The nanobody described here covers a surface of the DNA repair protein RecO, from Paracoccaceae, made mostly of loops, with a few strand and helix residues. The surface mixes small nonpolar side chains with serines, arginines and a tryptophan.

Target sequence: MLDALGADADWPLMYLRWEMMLLEEIGFGLDLTTCAVTGSREDLAYVSPRSGRAVSRNAAGEWADRLLPLPLCLMGQGGASAGEVADGLRLTGHFLNAWLAPQLGHRPLPEARRRLVELLARAR

Starting nanobody: EVQLVESGGGLVQPGGSLTLSCAASGSTSNIHTMAWYRQAPGKKRELVAGILIEQVIHYMDSVKGRFTISRDNAKNSVYLQMNSLRAEDTAVYYCAATKAVRGRTDTYWGQGTLVTVSS

Modelled complex:
């Protein structure tokens, strides 16, 4: 089987990356390079829902449930499994709803996007 | 843009307690991280404790259990309760606040407050 079929199967990760770029281009970019508390670049596992900044597993500690999980596919690591992309789209969806939607009259995100996230979550 | 004013430093005996306070003023929207750093003579500035707006808290190992950081988001203030103080806690303590602004992270610093732990 040629790798061309695998490359075509990457479109959901490409869409997720497009949403990340959209957030950045409209001024709501996430800062996933260093931990918001410690400045460490190691084991960035969460995202602050208020700031869009990464938080390391060590710094989150027992308070990790106050933060959003950061899937590895957004860190340039691992494969782009359907579950990882779904988790990523939930992350970008949070910021699109929290930061962009208020400027557009509080319209919900498109229904087709919701169906995509659900399809990817079932394919885990 | 952000001005930080620390208070509460001073001279204290080993085993004693102090409370440091830091109030932010100016353009205080979008302050996400507040922290206390310290710098002893001849040493690099080191993170003592940090707190996110979500109340996620981190301490350096040597102060865990002795120091408590807290934050009042409505007053844009951060506090450090220091108990069971030791000579090695002697340092200038700096308040820091970090904003995330499009494409950059900006950190603001106070002037520092001296804590001396000595018999």
């Amino acid at each position: 089987m040629l790798d061309a079929l695998g490359a075509d199967a990457d479109w959901p990760l490409m869409y997720l990356r497009w949403e990340m770029m959209l957030l950045e281009e409209i001024g709501f970019g996430l800062d996933l390079t260093t931990c918001a508390v410690t400045g460490s670049r190691e084991d960035l596992a969460y995202v602050s829902p208020r700031s869009g900044r990464a938080v390391s597993r060590n710094a989150a500690g027992e308070w990790a449930d106050r933060l959003l999980p950061l899937p590895l596919c957004l860190m340039g690591q691992g494969g782009a499994s359907a579950g990882e992309v779904a988790d990523g789209l939930r992350l970008t969806g949070h910021f699109l709803n929290a930061w962009l939607a208020p400027q557009l009259g509080h319209r919900p995100l498109p229904e087709a996007r919701r169906r995509l996230v659900e399809l990817l979550a079932r394919a885990r | 843009e952000v001005q930080l004013v620390e208070s509460g430093g001073g001279l204290v005996q080993p085993g004693g307690s102090l409370t440091l306070s830091c109030a932010a003023s100016g353009s205080t929207s979008n302050i996400h991280t507040m922290a206390w750093y310290r710098q002893a003579p001849g040493k690099k500035r080191e993170l003592v404790a940090g707190i996110l707006i979500e109340q996620v808290i981190h301490y350096m190992d040597s102060v865990k259990g002795r120091f408590t950081i807290s934050r009042d988001n409505a007053k844009n203030s951060v506090y450090l309760q220091m108990n069971s103080l030791r000579a090695e806690d002697t340092a200038v303590y700096y308040c820091a606040a970090t904003k995330a602004v499009r494409g950059r992270t900006d950190t603001y610093w106070g002037q520092g407050t001296l804590v001396t732990v000595s018999s």

Numbering is sequential along each chain, not an antibody scheme. Target residues are always marked as RecO's or the target's; all others belong to the nanobody, whose binding loops are CDR1, CDR2 and CDR3. Every structure and outcome here comes from prediction, not measurement. Each design is built on and compared with the template, the best design so far.

## Design 1: Position 98

Thr98 in CDR3 only grazes RecO's Arg53. What does aspartate in place of Thr98 do?

Computed binding goes up, and this becomes the template. Asp98 forms a salt bridge with the target's Arg53, which also gains contact with His32 and a hydrogen bond from Thr105. Pairing opposite charges probably helps settle the arginine against the nanobody.

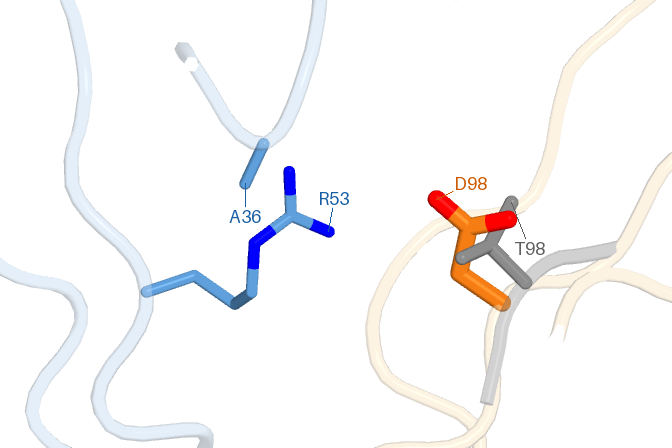
Aspartate (orange) in place of Thr98 (gray), with RecO's Ala36 and Arg53 (blue). Each close-up shows one of several predicted models, with close polar atoms joined by dashes; the text goes by what most predictions agree on, which may be fewer bonds.

## Design 2: Position 104

Arg104 in CDR3 has no lasting contact with RecO. Does glycine in place of Arg104 matter?

Predicted affinity decreases, so the template stays. Gly104 makes no lasting contact either. Glu54 reaches RecO's Leu67, but Leu47 leaves RecO's Thr38 and the Gln55 backbone loses its hydrogen bond to RecO's Arg66. The effect seems indirect, with no local contact to explain it.

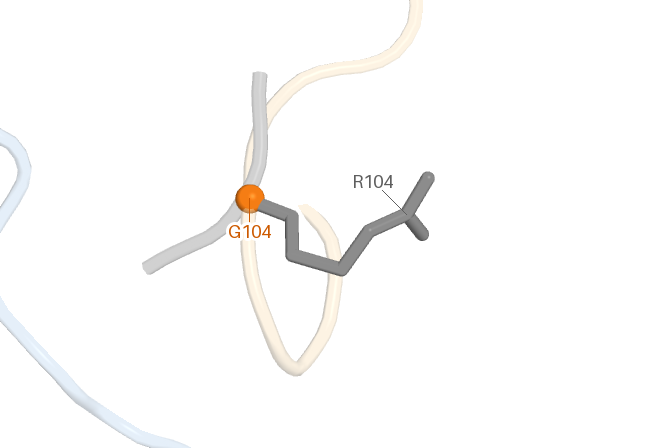
Glycine in place of Arg104, with no target residue near enough to draw.

## Design 3: Position 102

Arg102 in CDR3 rests against RecO's Phe28. How does isoleucine in place of Arg102 fare?

The design ranks worse and is set aside. Ile102 lies against the target's Gly27 and Phe28, while Leu47 loses the target's Thr38. Nonpolar contact here is apparently not enough to help, though the cause of the decline is unclear.

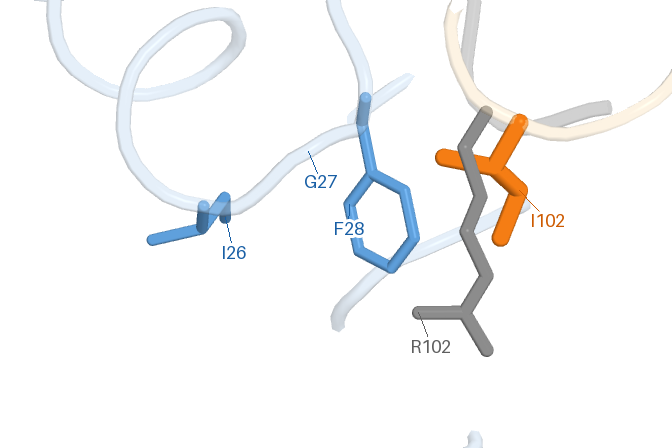
Isoleucine in place of Arg102, with RecO's Ile26, Gly27 and Phe28.

## Design 4: Positions 100 and 102

In CDR3, Ala100 touches RecO's Ser51 and Arg102 touches its Phe28. What follows from threonine in place of Ala100 and glycine in place of Arg102?

This design is predicted to bind better and becomes the template. Thr100 sits against the target's Arg53, and Gly102 just brushes the target's Gly27 and Gly29. Shedding a long side chain may let the loop settle, but neither edit is tested alone.

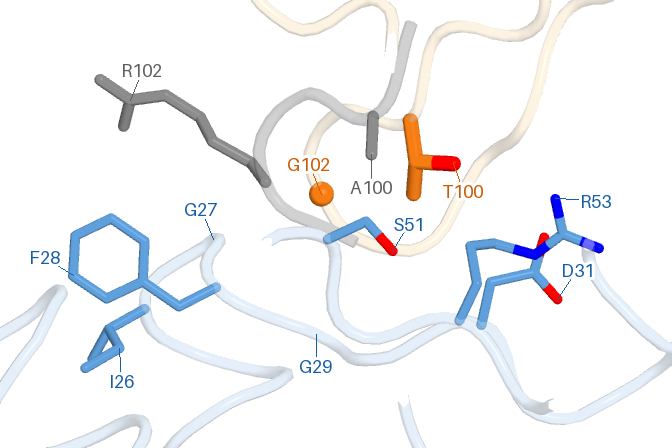
Threonine in place of Ala100 and glycine in place of Arg102, with RecO's Gly27, Phe28, Ser51 and Arg53.

## Design 5: Positions 53, 54 and 100

In CDR2, Ile53 leans on RecO's Arg50, while Glu54 hydrogen-bonds to RecO's Ser48 and Arg50 backbone and, through its own backbone, to RecO's Arg66. Thr100 meets RecO's Arg53. What about glutamine in place of Ile53, threonine in place of Glu54 and glutamine in place of Thr100?

Computed binding goes down sharply, and the edits are dropped. No reliable binding arrangement emerges. Threonine may be too short for glutamate's hydrogen bonds, although the other edits could contribute.

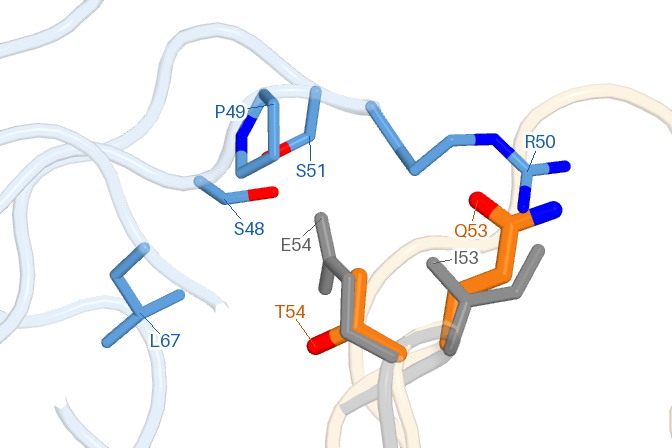
Glutamine in place of Ile53 and threonine in place of Glu54, overlaid on the template's pose, with RecO's Ser48, Pro49 and Arg50.

## Design 6: Position 56

Val56 in CDR2 nestles against RecO's Trp63 and Leu67. What is the effect of proline in place of Val56?

Predicted affinity decreases greatly, so valine stays. The nanobody can no longer be placed with confidence. Proline is also nonpolar, but it restricts the backbone and lacks an amide hydrogen, which probably distorts CDR2 at this hydrophobic patch.

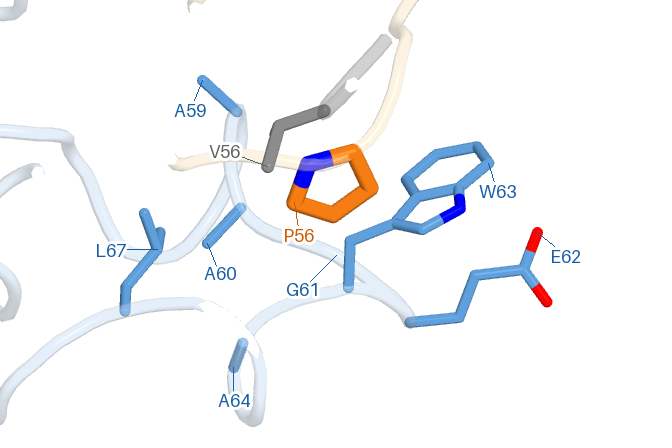
Proline in place of Val56, overlaid on the template's pose, with RecO's Ala60, Trp63 and Leu67.

## Design 7: Positions 98, 100 and 104

Asp98 has its salt bridge to RecO's Arg53, Thr100 touches the same arginine, and Arg104 has no steady partner. What happens with histidine in place of Asp98, alanine in place of Thr100 and glycine in place of Arg104?

Predicted affinity increases, and all three edits enter the template. His98 only grazes RecO's Ala36, and Ala100 its Arg53, but the backbones of Gly102 and Gly104 now hydrogen-bond to that arginine. His32 gains contact with RecO's Ala36 as Leu52 loses it, and hydrogen bonds from Gly103 to RecO's Gly29 and Thr105 to RecO's Asp31 disappear.

A glycine-rich loop may curl around the arginine well enough to outweigh the lost salt bridge. Gly104 alone ranks worse in design 2, so its effect seems to depend on its neighbours.

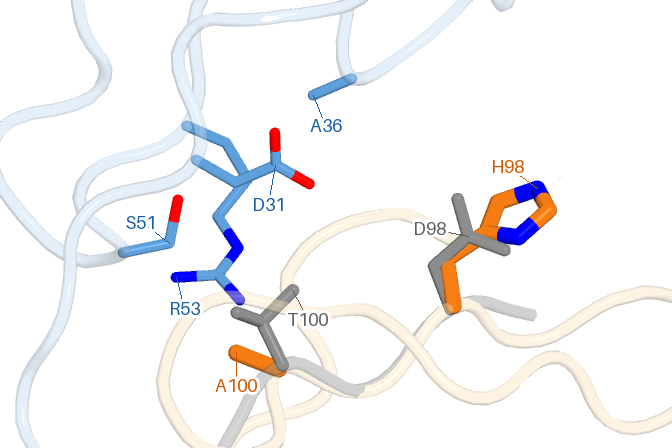
Histidine in place of Asp98 and alanine in place of Thr100, with RecO's Ala36, Ser51 and Arg53.

## Design 8: Positions 52, 57 and 103

In CDR2, Leu52 lies against RecO's Val37 and Ile57 skims its Ala59 and Trp63. Gly103 in CDR3 brushes RecO's Gly29 to Asp31 and Arg53. How do glycine in place of Leu52, glutamate in place of Ile57 and lysine in place of Gly103 fare?

The design ranks far worse, leaving the template unchanged. It yields no dependable model of the complex. Lost nonpolar cover for the target's Val37 is one possible cause, and the added charges are another.

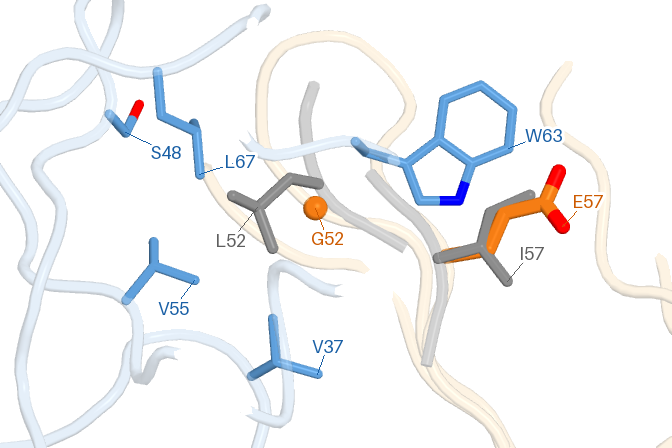
Glycine in place of Leu52 and glutamate in place of Ile57, overlaid on the template's pose, with RecO's Val37 and Trp63.

## Design 9: Positions 52, 103 and 104

Leu52 contacts RecO's Val37, Gly103 skims the target's loop around Gly29, and the Gly104 backbone bonds to RecO's Arg53. What comes of isoleucine in place of Leu52, proline in place of Gly103 and threonine in place of Gly104?

It is predicted to bind far worse and is discarded. Its position on RecO is uncertain. Proline and threonine may forbid backbone shapes that glycine allows, and isoleucine's different branching could also matter.

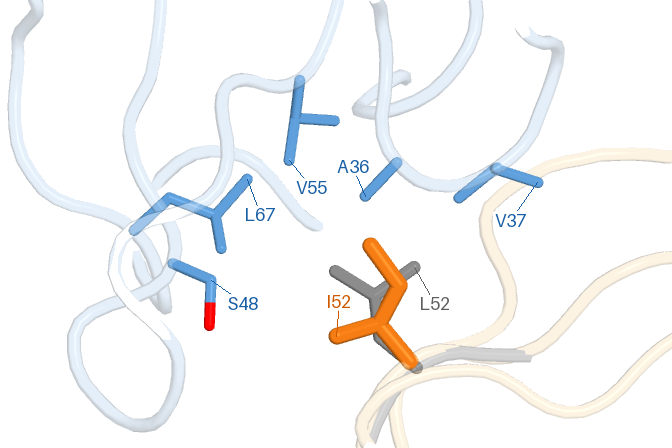
Isoleucine in place of Leu52, overlaid on the template's pose, with RecO's Ala36, Val37 and Val55.

## Design 10: Positions 32 and 33

In CDR1, His32 touches RecO's Ala36, Ser51 and Arg53, and Thr33 hydrogen-bonds to the backbone of that alanine. What do glutamine in place of His32 and valine in place of Thr33 do?

Computed binding goes down steeply, and neither edit is kept. No trustworthy arrangement is found. Valine resembles threonine in shape but lacks its hydroxyl, so a lost hydrogen bond is a plausible cause, alongside the missing histidine ring.

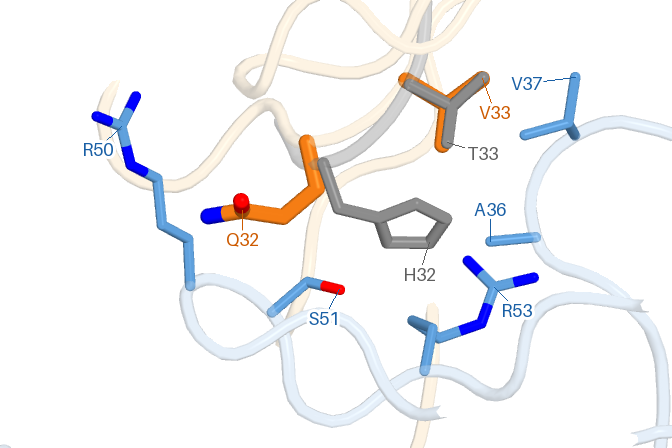
Glutamine in place of His32 and valine in place of Thr33, with RecO's Ala36, Ser51 and Arg53.

## Design 11: Positions 33, 54 and 55

Thr33 bonds to RecO's Ala36, Glu54 bonds to RecO's Ser48, Arg50 and Arg66, and Gln55 grazes RecO's Trp63 and Arg66. What about alanine in place of Thr33, aspartate in place of Glu54 and threonine in place of Gln55?

The design ranks far worse, and the template stands. Without a reliable complex, the reason is a guess: removing a hydroxyl and shortening an acid may disturb hydrogen bonds in two loops together.

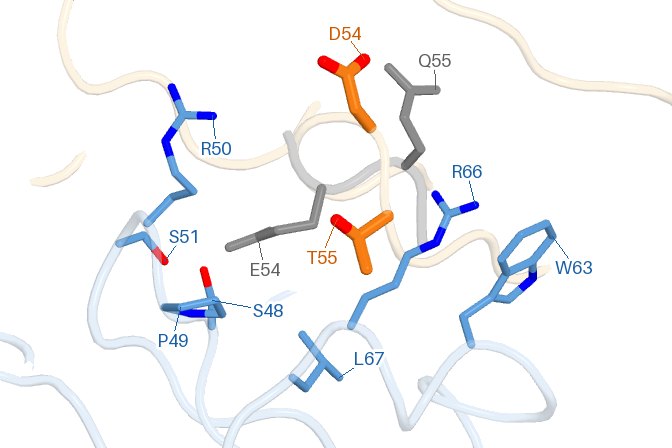
Aspartate in place of Glu54 and threonine in place of Gln55, overlaid on the template's pose, with RecO's Ser48, Arg50 and Arg66.

## Design 12: Positions 50 and 56

In CDR2, Gly50 lightly meets RecO's Val37, and Val56 fits against RecO's Ala60, Trp63, Arg66 and Leu67. How do tyrosine in place of Gly50 and isoleucine in place of Val56 fare?

Predicted affinity decreases sharply, and both edits are dropped. The nanobody finds no convincing placement. Both side chains grow, so crowding is likely, perhaps chiefly from tyrosine; isoleucine is not tested alone.

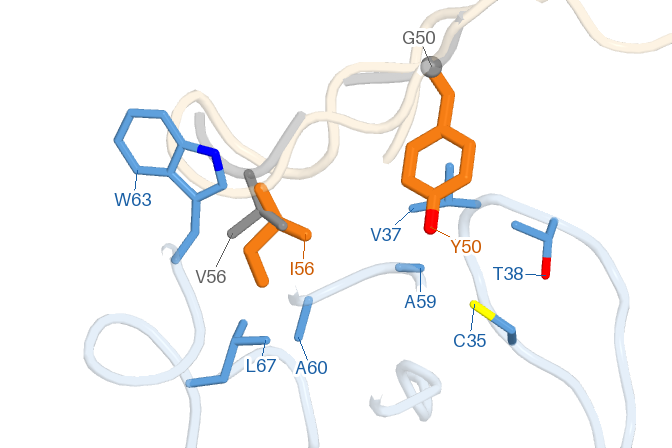
Tyrosine in place of Gly50 and isoleucine in place of Val56, overlaid on the template's pose, with RecO's Val37, Trp63 and Leu67.

## Design 13: Positions 32, 55 and 102

His32 contacts RecO's Ala36, Ser51 and Arg53, Gln55 skims RecO's Trp63 and Arg66, and the Gly102 backbone bonds to RecO's Arg53. What follows from phenylalanine in place of His32, glycine in place of Gln55 and arginine in place of Gly102?

Computed binding goes down, so the template remains. Phe32 and Gly55 keep the old partners, but Arg102 lacks the backbone bond and only brushes the target's Glu24 and Gly27. Thr105 gains a hydrogen bond to RecO's Arg53, while Val56 loses RecO's Arg66 and His58 loses RecO's Val37. The losses probably outweigh the gain.

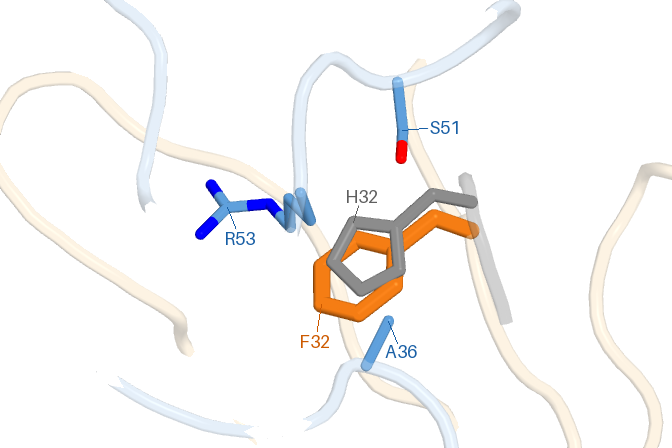
Phenylalanine in place of His32, with RecO's Ala36, Ser51 and Arg53.

## Design 14: Positions 50, 57 and 103

Gly50, Ile57 and Gly103 touch RecO only lightly, around its Val37, Trp63 and Gly29 respectively. What happens with aspartate in place of Gly50, tryptophan in place of Ile57 and leucine in place of Gly103?

This design is predicted to bind much worse and is set aside. Its contacts cannot be assigned reliably. All three edits add bulk, suggesting that light contact need not mean spare room.

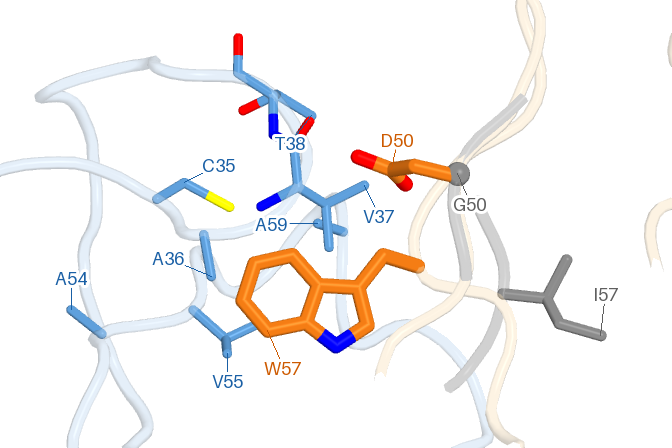
Aspartate in place of Gly50 and tryptophan in place of Ile57, overlaid on the template's pose, with RecO's Val37, Thr38 and Ala59.

## Design 15: Positions 52, 55 and 104

Leu52 rests on RecO's Val37, Gln55 grazes RecO's Trp63 and Arg66, and Gly104 bonds to RecO's Arg53. What do valine in place of Leu52, tyrosine in place of Gln55 and alanine in place of Gly104 do?

Predicted affinity decreases greatly, and nothing carries forward. No well-defined complex results. Valine's shorter reach or alanine's narrower range of backbone shapes could be responsible, as could the bulky tyrosine.

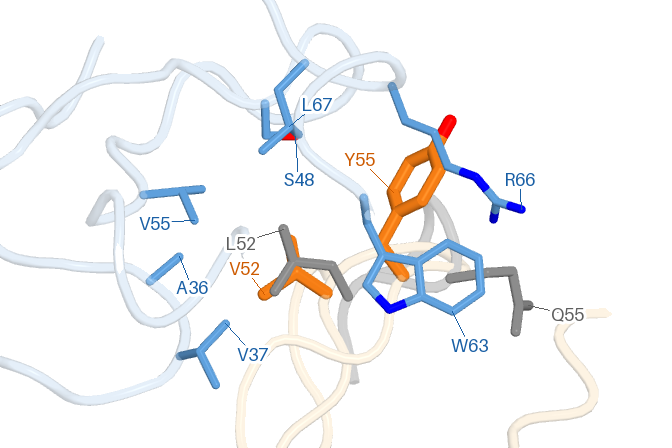
Valine in place of Leu52 and tyrosine in place of Gln55, overlaid on the template's pose, with RecO's Val37, Trp63 and Arg66.

## Design 16: Positions 32, 54 and 55

His32 meets RecO's Ala36, Ser51 and Arg53, Glu54 holds RecO's Ser48 to Arg50, and Gln55 brushes RecO's Trp63 and Arg66. How do serine in place of His32, aspartate in place of Glu54 and glutamate in place of Gln55 fare?

The design ranks far worse and is not kept. Glu55 forms a salt bridge with the target's Arg66, and Thr105 bonds to the target's Asp31 and Arg53. However, Ser32 scarcely reaches RecO, and Asp54, still bonded to RecO's Ser48, loses the target's Pro49 and Arg50 backbone. Val56 loses RecO's Ala60 and Arg66, and Gly102 its bond to RecO's Arg53. The shorter side chains may cost more than the new bonds repay.

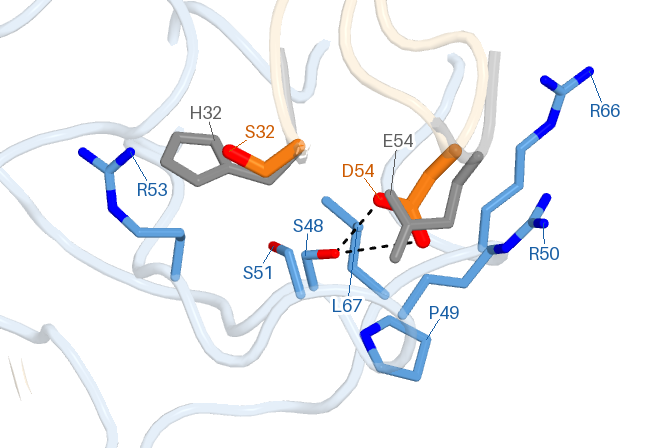
Serine in place of His32 and aspartate in place of Glu54, with RecO's Ser48, Arg50, Ser51 and Arg53.

## Design 17: Positions 55, 101 and 103

Gln55 skims RecO's Trp63 and Arg66, Val101 in CDR3 grazes RecO's Arg53, and Gly103 brushes the target's loop around Gly29. What comes of phenylalanine in place of Gln55, glutamine in place of Val101 and tyrosine in place of Gly103?

Computed binding goes down a long way, and the template stays. The Phe55 backbone bonds to RecO's Arg66, Gln101 grazes RecO's Arg53, and Tyr103 lies against RecO's Glu24 and Gly29. These contacts do not explain the decline.

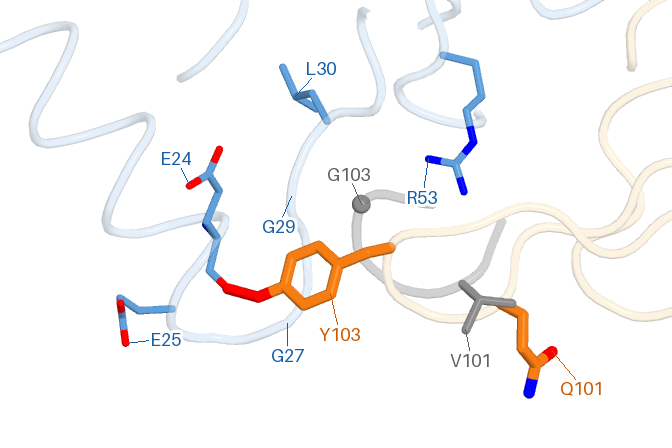
Glutamine in place of Val101 and tyrosine in place of Gly103, with RecO's Glu24, Gly29 and Arg53.

## What the predictions favor

Design 7 is the best overall and ranks far better than the start, with a moderately confident predicted interface. It carries histidine in place of Thr98 and glycine in place of both Arg102 and Arg104.

Its sequence: EVQLVESGGGLVQPGGSLTLSCAASGSTSNIHTMAWYRQAPGKKRELVAGILIEQVIHYMDSVKGRFTISRDNAKNSVYLQMNSLRAEDTAVYYCAAHKAVGGGTDTYWGQGTLVTVSS

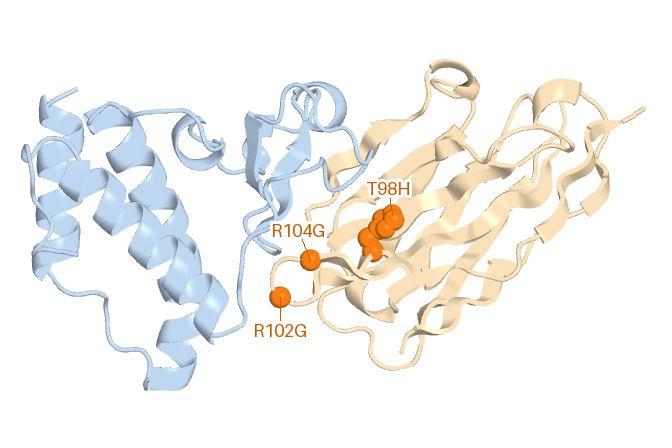
The whole final complex, with RecO pale blue, the nanobody pale orange and side chains that differ from the start as orange spheres.

CDR2 carries much of the modelled interface. The predictions favor a glutamate at 54 that reaches RecO's Ser48 and Arg50 backbone, valine at 56 against RecO's Trp63 and Leu67, and leucine at 52 on RecO's Val37. Ile53, His58 and the framework's Leu47 add supporting contact. In CDR1, they favor the His32 ring and the Thr33 hydroxyl beside RecO's Ala36.

In CDR3, they favor engaging RecO's Arg53, through a salt bridge from Asp98 or, in the best combination, backbone hydrogen bonds from Gly102 and Gly104. They disfavor proline at 56 and isoleucine at 102. Less certainly, because those edits come in groups, they also disfavor larger residues at Gly50 and Gly103, replacements for His32, Thr33 or Leu52, and shorter side chains at 54.